# Reshaping a minibinder against an Acidobacteriota Cys-tRNA(Pro)/Cys-tRNA(Cys) deacylase

The target deacylase, or possibly one domain of it: MTAGVTTNATRALEGRKVAYAIAEFAAVDFTAEEAADKLGVPQADVFKTLVARGDRTGPIVAVVPTGTRLSTKKLARASGNRTVSLLAVEEMERLTGYVKGGCSPFGMRKPLPLFAHESVRGKPRMLCSAGRRGVQLVLSGDDFVAASGATVADVVEE

The starting minibinder, 83 residues long: NDKKFIPHVDLKAEAAKIKGHISRAKTKEEEDAEVKWGIKTASIIFGISEEQVKKVYDALKGQGYKPKDIFALIMKILKKALQ

Backbone model:
């Protein structure tokens, strides 16, 4: 018996027995801000997945609320790097196996260190990409941290 | 941030997913774990506590509904109550 959308991210969550739901909207809405608006949820509850490169660690993942900007300085500090810079889209796609607008923190081609902005802590409901444009996972912030193995830190610009 | 229900969730598909999980359980312990999973899933869909969902679940179970069939009813009841 099938229950809707299946992606590498949903398979990862199913295998870890994580409680989640799926929210969908038309795929032409590619920004996280547009996704929040279309789904009728606050931008603070929708998280975008960014991939960066640290000079000491190599690639790392940052998960931050939409409507905010990743602080590469704070991420460098949290990850033990001197410098951190965002990956070009093409490099992110090759590395993760996802496409722009559909990068999930779950089910990447290989495991990468993941840093989630501290607002995930205790959040009853957050959204993040399911690994396909227009498809969002819905789960609790604490389940997100447990399932992803995220390091929780302040990584957002003021 | 006043909306509790996300309108782009396919409640029928989500109920079917939960039913599938419960139906595949082979022991009472597995069934209980899958029910707990379903309660948490409904909690995040509707933006209400697991305790509130469990109250509805327990009421339906007390009426004689089987665990695997309860979540479709939960989705209908909560959608109506929280619109």
């Amino acid at each position: 018996m099938t229950a809707g959308v299946t992606t590498n991210a949903t398979r990862a969550l199913e295998g870890r027995k994580v409680a989640y739901a799926i929210a969908e909207f038309a795929a032409v809405d590619f920004t996280a801000e547009e996704a929040a608006d279309k789904l009728g949820v606050p931008q603070a509850d929708v998280f975008k997945t960014l991939v960066a490169r640290g000079d000491r660690t190599g690639p790392i993942v940052a998960v931050v609320p939409t409507g905010t900007r990743l602080s590469t300085k704070k991420l460098a500090r949290a990850s033990g790097n001197r410098t951190v810079s965002l990956l070009a889209v093409e490099e992110m796609e090759r590395l993760t196996g996802y496409v722009k607008g559909g990068c999930s923190p779950f089910g990447m081609r290989k495991p990468l260190p993941l840093f989630a902005h501290e607002s995930v802590r205790g959040k009853p409901r957050m959204l993040c990409s399911a690994g396909r444009r227009g498809v969002q996972l819905v789960l609790s912030g604490d389940d997100f941290v447990a399932a992803s193995g995220a390091t929780v830190a302040d990584v957002v610009e003021e | 941030n006043d909306k509790k229900f996300i309108p782009h969730v396919d409640l029928k598909a989500e109920a079917a997913k939960i039913k599938g999980h419960i139906s595949r359980a082979k022991t009472k312990e597995e069934e209980d774990a899958e029910v707990k999973w379903g309660i948490k899933t409904a909690s995040i869909i509707f933006g209400i506590s697991e305790e509130q969902v469990k109250k509805v679940y327990d009421a339906l179970k007390g009426q004689g509904y089987k665990p695997k069939d309860i979540f479709a009813l939960i989705m209908k009841i909560l959608k109506k109550a929280l619109q």

The site followed the target's Ala21–Glu24 strand and the preceding loop, where backbone groups were available for hydrogen bonding. Target Leu39, Val41 and Val138 offered hydrophobic surface, while Glu14, Arg125 and Asp143 supplied charges. The binder approached with its first three helices.

Every structure and binding effect here came from prediction, so each is a plausible estimate rather than a measurement. Each round began from the best design so far, called the parent sequence.

## Round 1: Lys17→Val + Ile44→Glu

Binder Lys17, in helix 2, hydrogen-bonded to the backbone of target Tyr20, and both it and binder Ile44, in helix 3, rested against that tyrosine. The pair of replacements was predicted to diminish binding sharply. No reliable pose emerged, though losing a hydrogen-bond donor and putting charge on a hydrophobic contact could both have hurt.

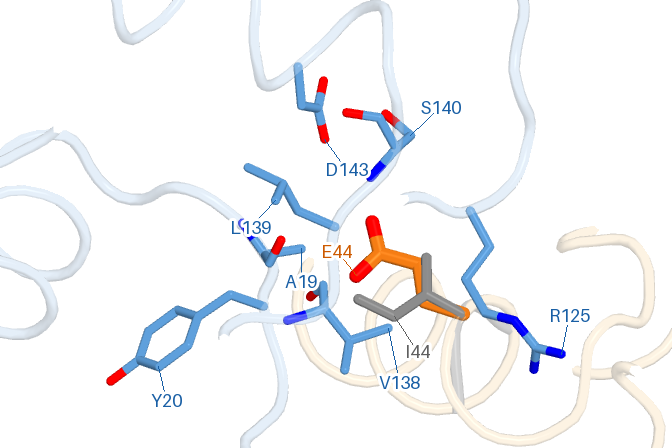
Ile44→Glu, overlaid on the parent's pose near target Tyr20, Arg125 and Val138, with the old side chain gray, the new one orange and target residues blue. Only one of the repeated predictions is pictured each time, with dashes for its possible hydrogen bonds; the text goes by what most predictions agree on, which may be fewer bonds.

## Round 2: Ala16→Val + His21→Tyr

In binder helix 2, Ala16 grazed target Ala3, and His21 hydrogen-bonded to target Glu14. Predicted binding diminished greatly. The valine found no stable partner, the tyrosine only brushed the glutamate, and binder His8 and Trp37 each lost an interaction. Tyrosine may have been too long for that hydrogen bond, but neither replacement was tested alone.

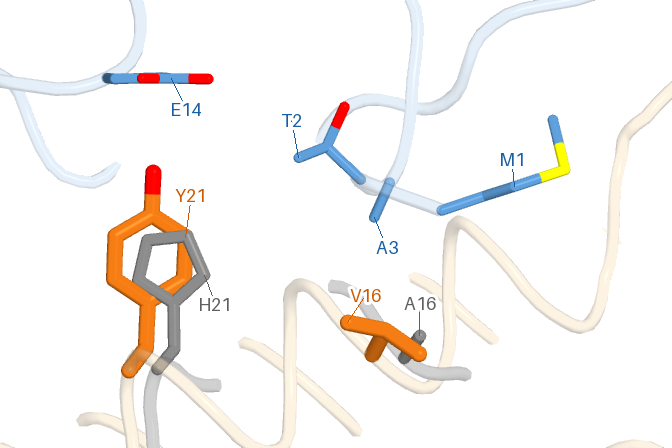
Ala16→Val + His21→Tyr, with target Thr2, Ala3 and Glu14.

## Round 3: Lys19→Arg

Binder Lys19, also in helix 2, had no lasting contact with the target. Arginine left predicted binding essentially unchanged and was not kept. It made no steady contact either, as expected for a position outside the interface.

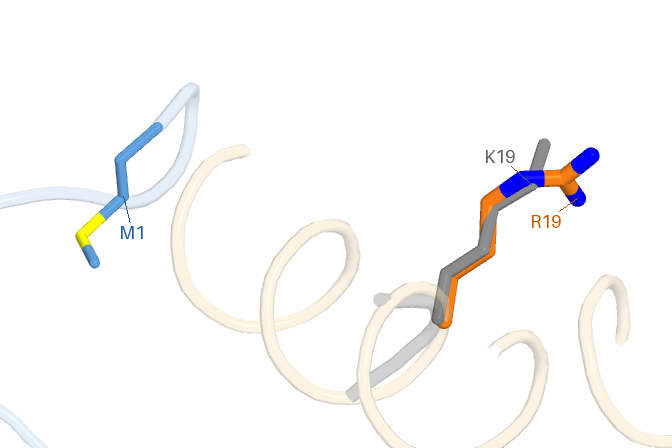
Lys19→Arg, with target Met1.

## Round 4: Ile45→Met

In helix 3, binder Ile45 lay against target Ala21 and hydrogen-bonded through its backbone to target Arg125. Methionine was predicted to diminish binding. It still met Ala21, but the bond to Arg125 disappeared, even as binder His8 gained contact with target Phe25. The branched, less flexible isoleucine may have positioned the backbone better.

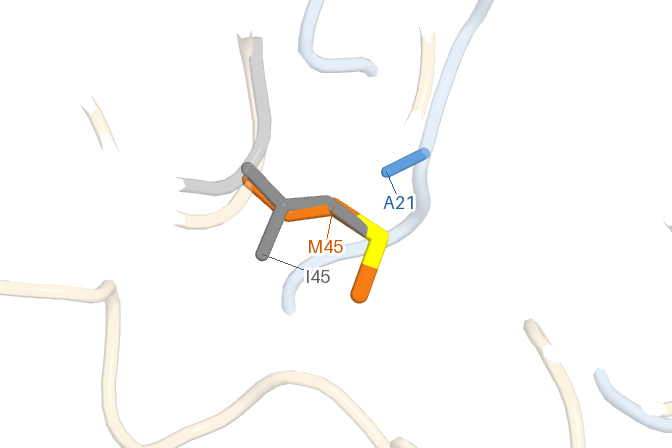
Ile45→Met beside target Ala21.

## Round 5: Ala16→Gly

This replacement removed the methyl group from binder Ala16, which skimmed target Ala3. It made little difference to modelled binding, and the parent sequence stood. The faint contact vanished, suggesting it had contributed little.

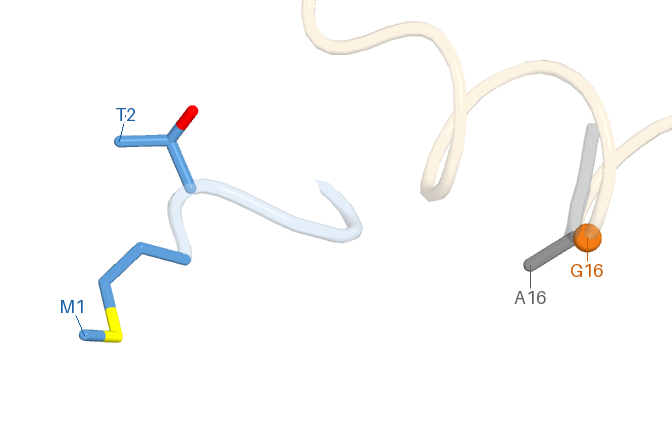
Ala16→Gly, with target Met1 and Thr2.

## Round 6: Lys40→Arg

Binder Lys40, in helix 3, lay across target Ala19 and formed a salt bridge with target Asp143. Predicted binding held level, so lysine stayed. Arginine preserved both interactions and added a hydrogen bond to target Ser140, with mixed changes elsewhere. Either long, positive side chain apparently sufficed.

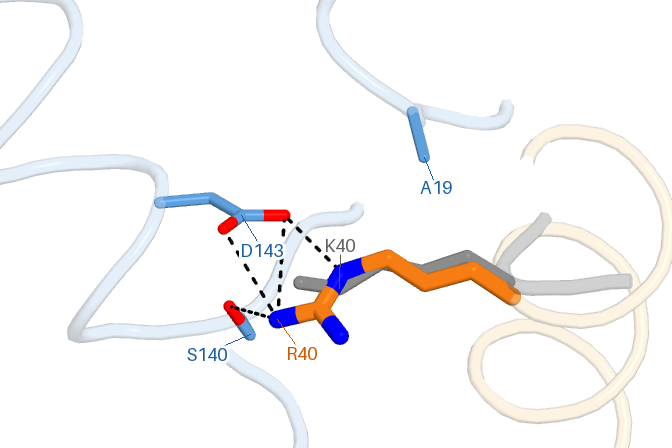
Lys40→Arg among target Ala19, Ser140 and Asp143.

## Round 7: Thr41→Trp

Binder Thr41, in helix 3, lightly touched target Ala19 and Tyr20. Tryptophan was predicted to diminish binding severely. The binder could no longer be placed with confidence, perhaps because the indole needed more room than the gap allowed.

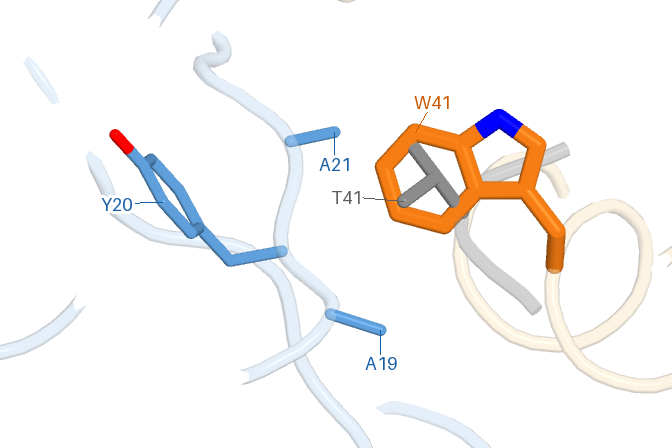
Thr41→Trp, with target Ala19, Tyr20 and Ala21.

## Round 8: Glu14→Ile + Ile45→Asn

Binder Glu14, in helix 2, hydrogen-bonded to the backbone of target Ile22 and, like binder Ile45, touched target Ala21. Together the replacements greatly diminished predicted binding. The new isoleucine lost contact, while the asparagine kept Ala21 and bonded to target Tyr20's backbone, no longer to Arg125. The pose shifted, plausibly because the lost bonds had set its register along the strand.

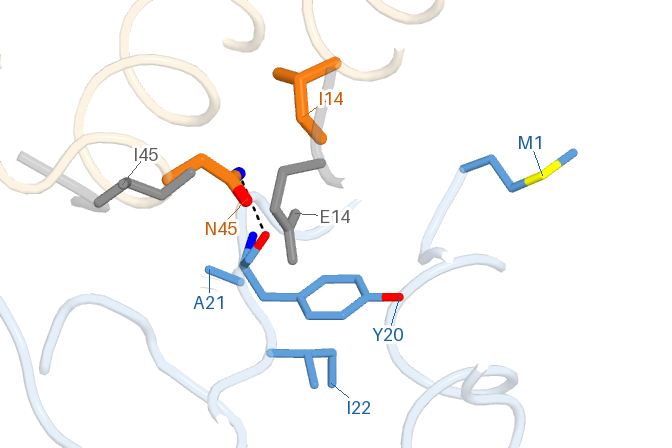
Glu14→Ile + Ile45→Asn along target Tyr20, Ala21 and Ile22.

## Round 9: Asn1→Ser + Lys4→Glu

At the binder's N-terminus, Asn1 had no steady partner, while the backbone of Lys4, in helix 1, hydrogen-bonded to target Arg125. This pair was predicted to boost binding greatly, and the variant became the parent sequence.

Binder Ser1 made a backbone-to-backbone hydrogen bond with target Gly40, whereas Glu4 only grazed target Leu39 and Gly40. Binder Asp2 gained a salt bridge to target Arg125, and binder Phe5 settled onto target Ala23 and Val41 as its neighbour Ile6 gave up much of its packing. Reversing a charge near Arg125 may have helped the helix reseat, although the credit belonged to the pair.

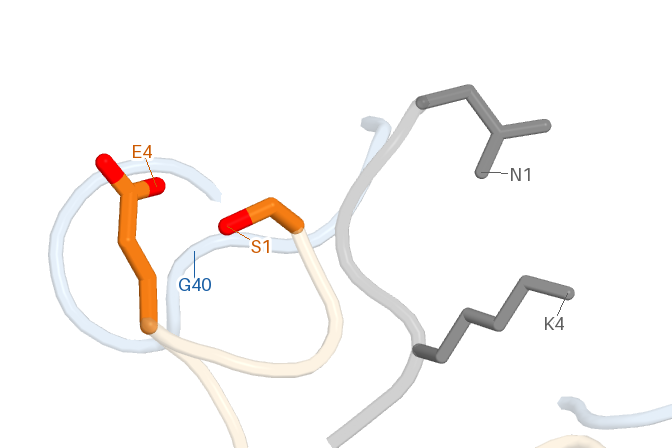
Asn1→Ser + Lys4→Glu near target Gly40, with the old binder overlaid on the new pose.

## Round 10: Trp37→Tyr

Binder Trp37, in helix 3, covered target Val18, Ala19 and Tyr20 and hydrogen-bonded to Val18's backbone. With tyrosine, predicted binding was about the same, and the parent sequence was retained. The smaller ring leaned on target Lys17 instead. The contacts did not explain why that trade cost so little.

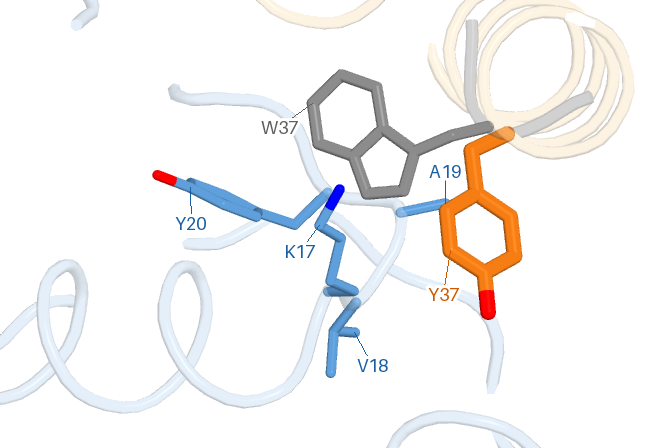
Trp37→Tyr beside target Lys17 through Tyr20.

## Round 11: Lys17→Arg

Binder Lys17 lay along target Tyr20 and bonded to its backbone. Replacing it with arginine was predicted to diminish binding. Both interactions survived and a salt bridge to target Glu14 appeared, so the contacts alone did not account for the loss.

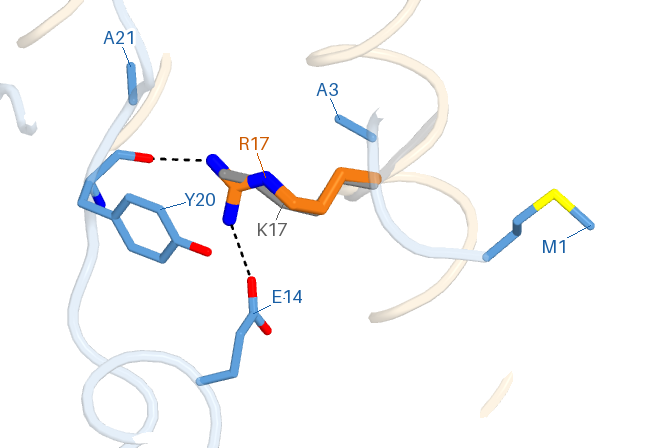
Lys17→Arg, with target Glu14, Tyr20 and Ala21.

## Round 12: Trp37→Arg

Binder Trp37, over the target's Val18–Tyr20 loop, was exchanged for arginine. The prediction was a boost in binding, and the replacement entered the parent sequence. Arginine kept the hydrogen bond to Val18's backbone and lay against target Lys17, Val18 and Ala19. Its flexible stem and hydrogen-bonding tip may have fitted the loop well enough to offset that lysine's nearby positive charge.

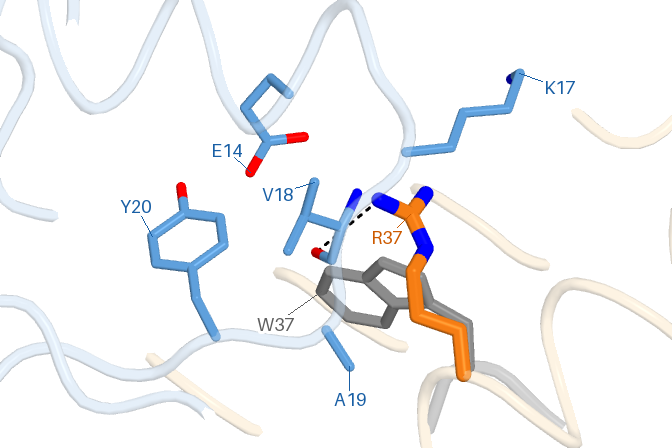
Trp37→Arg, with target Glu14 and Lys17 through Tyr20.

## Round 13: Lys17→Leu + Arg37→Ala

Binder Lys17 and Arg37 hydrogen-bonded to the backbones of target Tyr20 and Val18, respectively. Computed binding diminished drastically, and no dependable pose remained. Neither new side chain could donate a hydrogen bond, which probably loosened the hold on this loop.

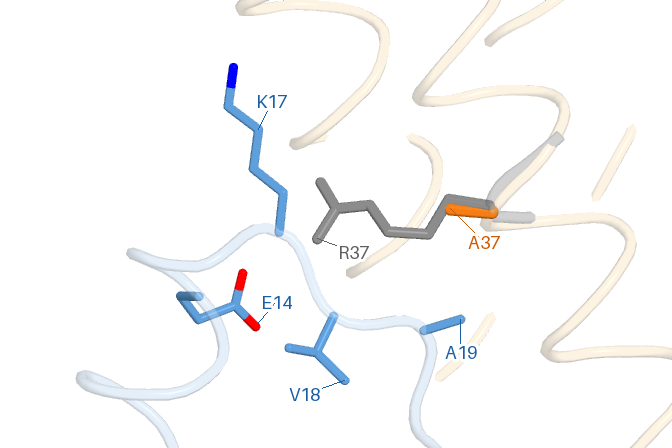
Arg37→Ala, with target Lys17, Val18 and Ala19.

## Round 14: Lys17→Arg + His21→Asp

Binder Lys17 engaged target Tyr20, and one helical turn away His21 bonded to target Glu14. The combination was predicted to diminish binding. Aspartate set a negative charge beside that glutamate, although binder Arg17 and Arg37 both formed salt bridges to it. Repulsion may have contributed, but Lys17→Arg had been unfavorable by itself.

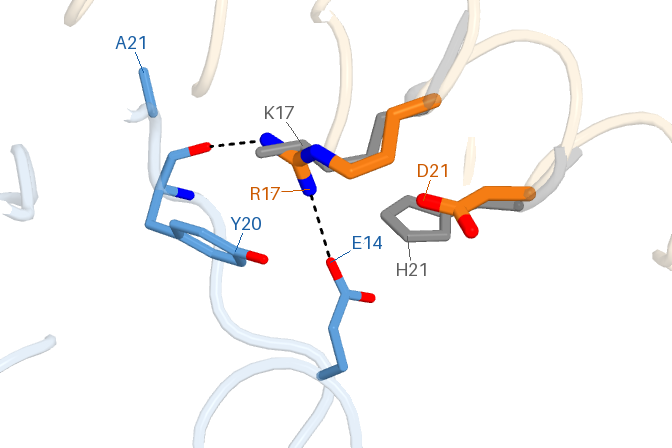
Lys17→Arg + His21→Asp near target Glu14, Tyr20 and Ala21.

## Round 15: Ala16→Ser + Arg37→Trp

Binder Ala16 brushed target Thr2, while Arg37 held the target's Lys17–Ala19 stretch. These replacements diminished predicted binding. Serine had no stable contact, and the restored tryptophan only skimmed target Lys17 and Ala19. Given round 12, losing arginine was the likelier cause.

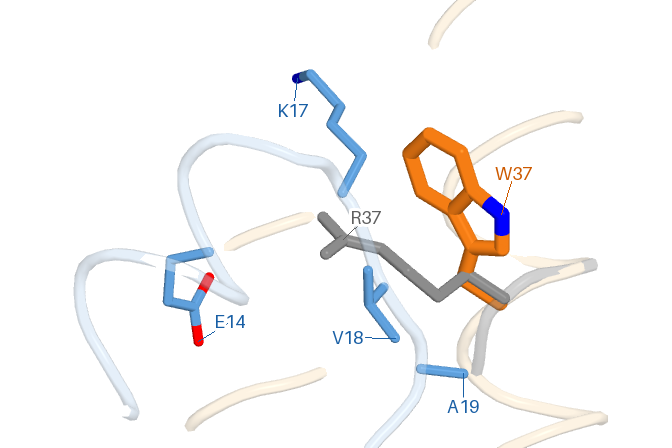
Arg37→Trp beside target Lys17, Val18 and Ala19.

## Round 16: Glu4→Leu + Ile44→Lys

Binder Glu4 lightly touched target Leu39 and Gly40, while Ile44 nestled among target Tyr20, Val138 and Leu139. Binding was predicted to diminish steeply. Both new residues bonded through their backbones to target Arg125, but the lysine left the hydrophobic patch for target Pro124, Arg125 and Ser140. Uncovering that patch may have been costly, as may altering the N-terminal pair from round 9.

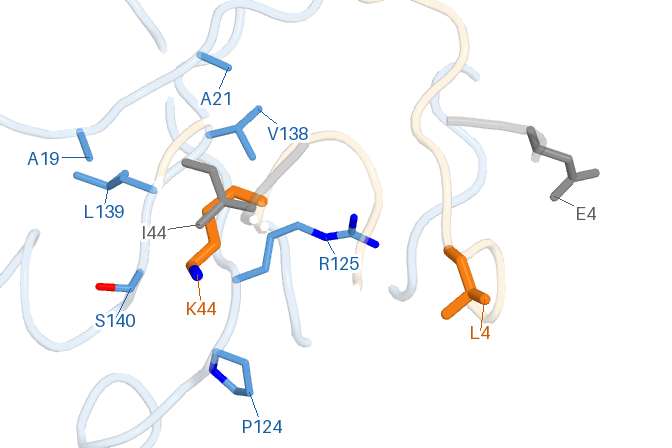
Glu4→Leu + Ile44→Lys, with target Pro124, Arg125 and Val138 through Ser140.

## Round 17: Glu14→Tyr + Lys17→Asn

Binder Glu14 and Lys17 bonded to the target backbone at Ile22 and Tyr20. Replacing both was predicted to diminish binding heavily. Tyrosine retained the glutamate's contacts and added target Ala3, but asparagine lost Tyr20, and binder Arg37 lost its bond to target Val18. Asparagine was perhaps too short, though its effect was not isolated.

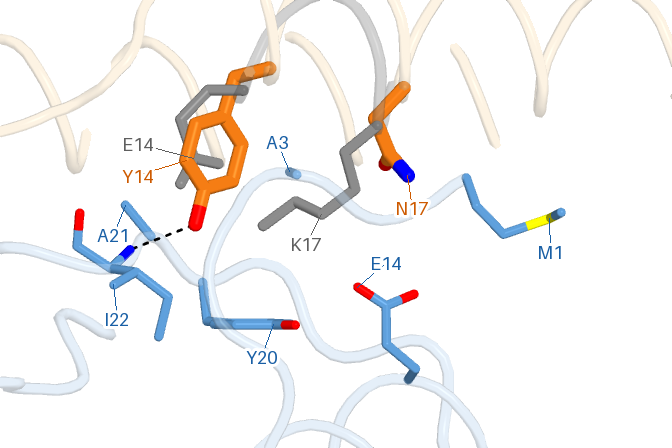
Glu14→Tyr + Lys17→Asn, with target Ala3, Tyr20, Ala21 and Ile22.

## What this target wants from a binder

The best design came from round 12 and carried Asn1→Ser + Lys4→Glu + Trp37→Arg, together predicted to boost binding greatly over the start.

Its sequence: SDKEFIPHVDLKAEAAKIKGHISRAKTKEEEDAEVKRGIKTASIIFGISEEQVKKVYDALKGQGYKPKDIFALIMKILKKALQ

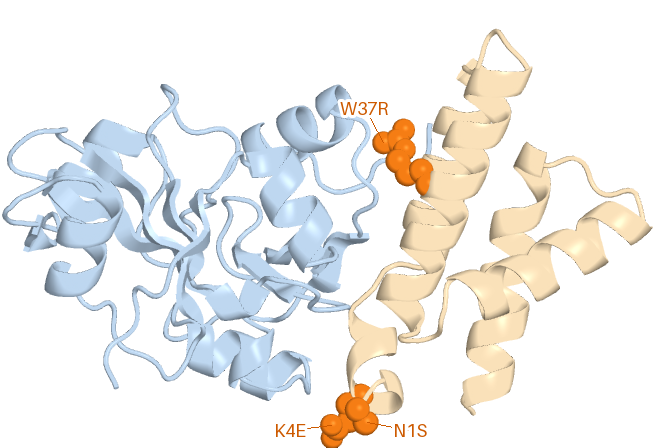
The final complex, with the target pale blue, the binder pale orange and side chains that differ from the start as orange spheres.

The predictions favored a binder that hydrogen-bonded to the target's exposed backbone, using His8, Glu14, Lys17 and Arg37. Lysine was preferred even to arginine at binder position 17, while arginine outdid the aromatic residues tried at 37. Around these, binder His21, Glu34 and Lys40 paired with target Glu14, Lys17 and Asp143, respectively, and arginine served about equally at 40.

They also favored binder Ser1 and Glu4 together, with Asp2 meeting target Arg125 and Phe5 covering hydrophobic surface. Isoleucine suited binder positions 44 and 45, combining nonpolar packing with backbone bonds to that same arginine. Glycine at binder position 16 and arginine at 19 were neutral.

The predictions argued against great bulk at binder position 41 and methionine at 45. On the weaker evidence of paired replacements, they also discouraged charge at 44, short or nonpolar side chains at 17, and tyrosine or aspartate at 21.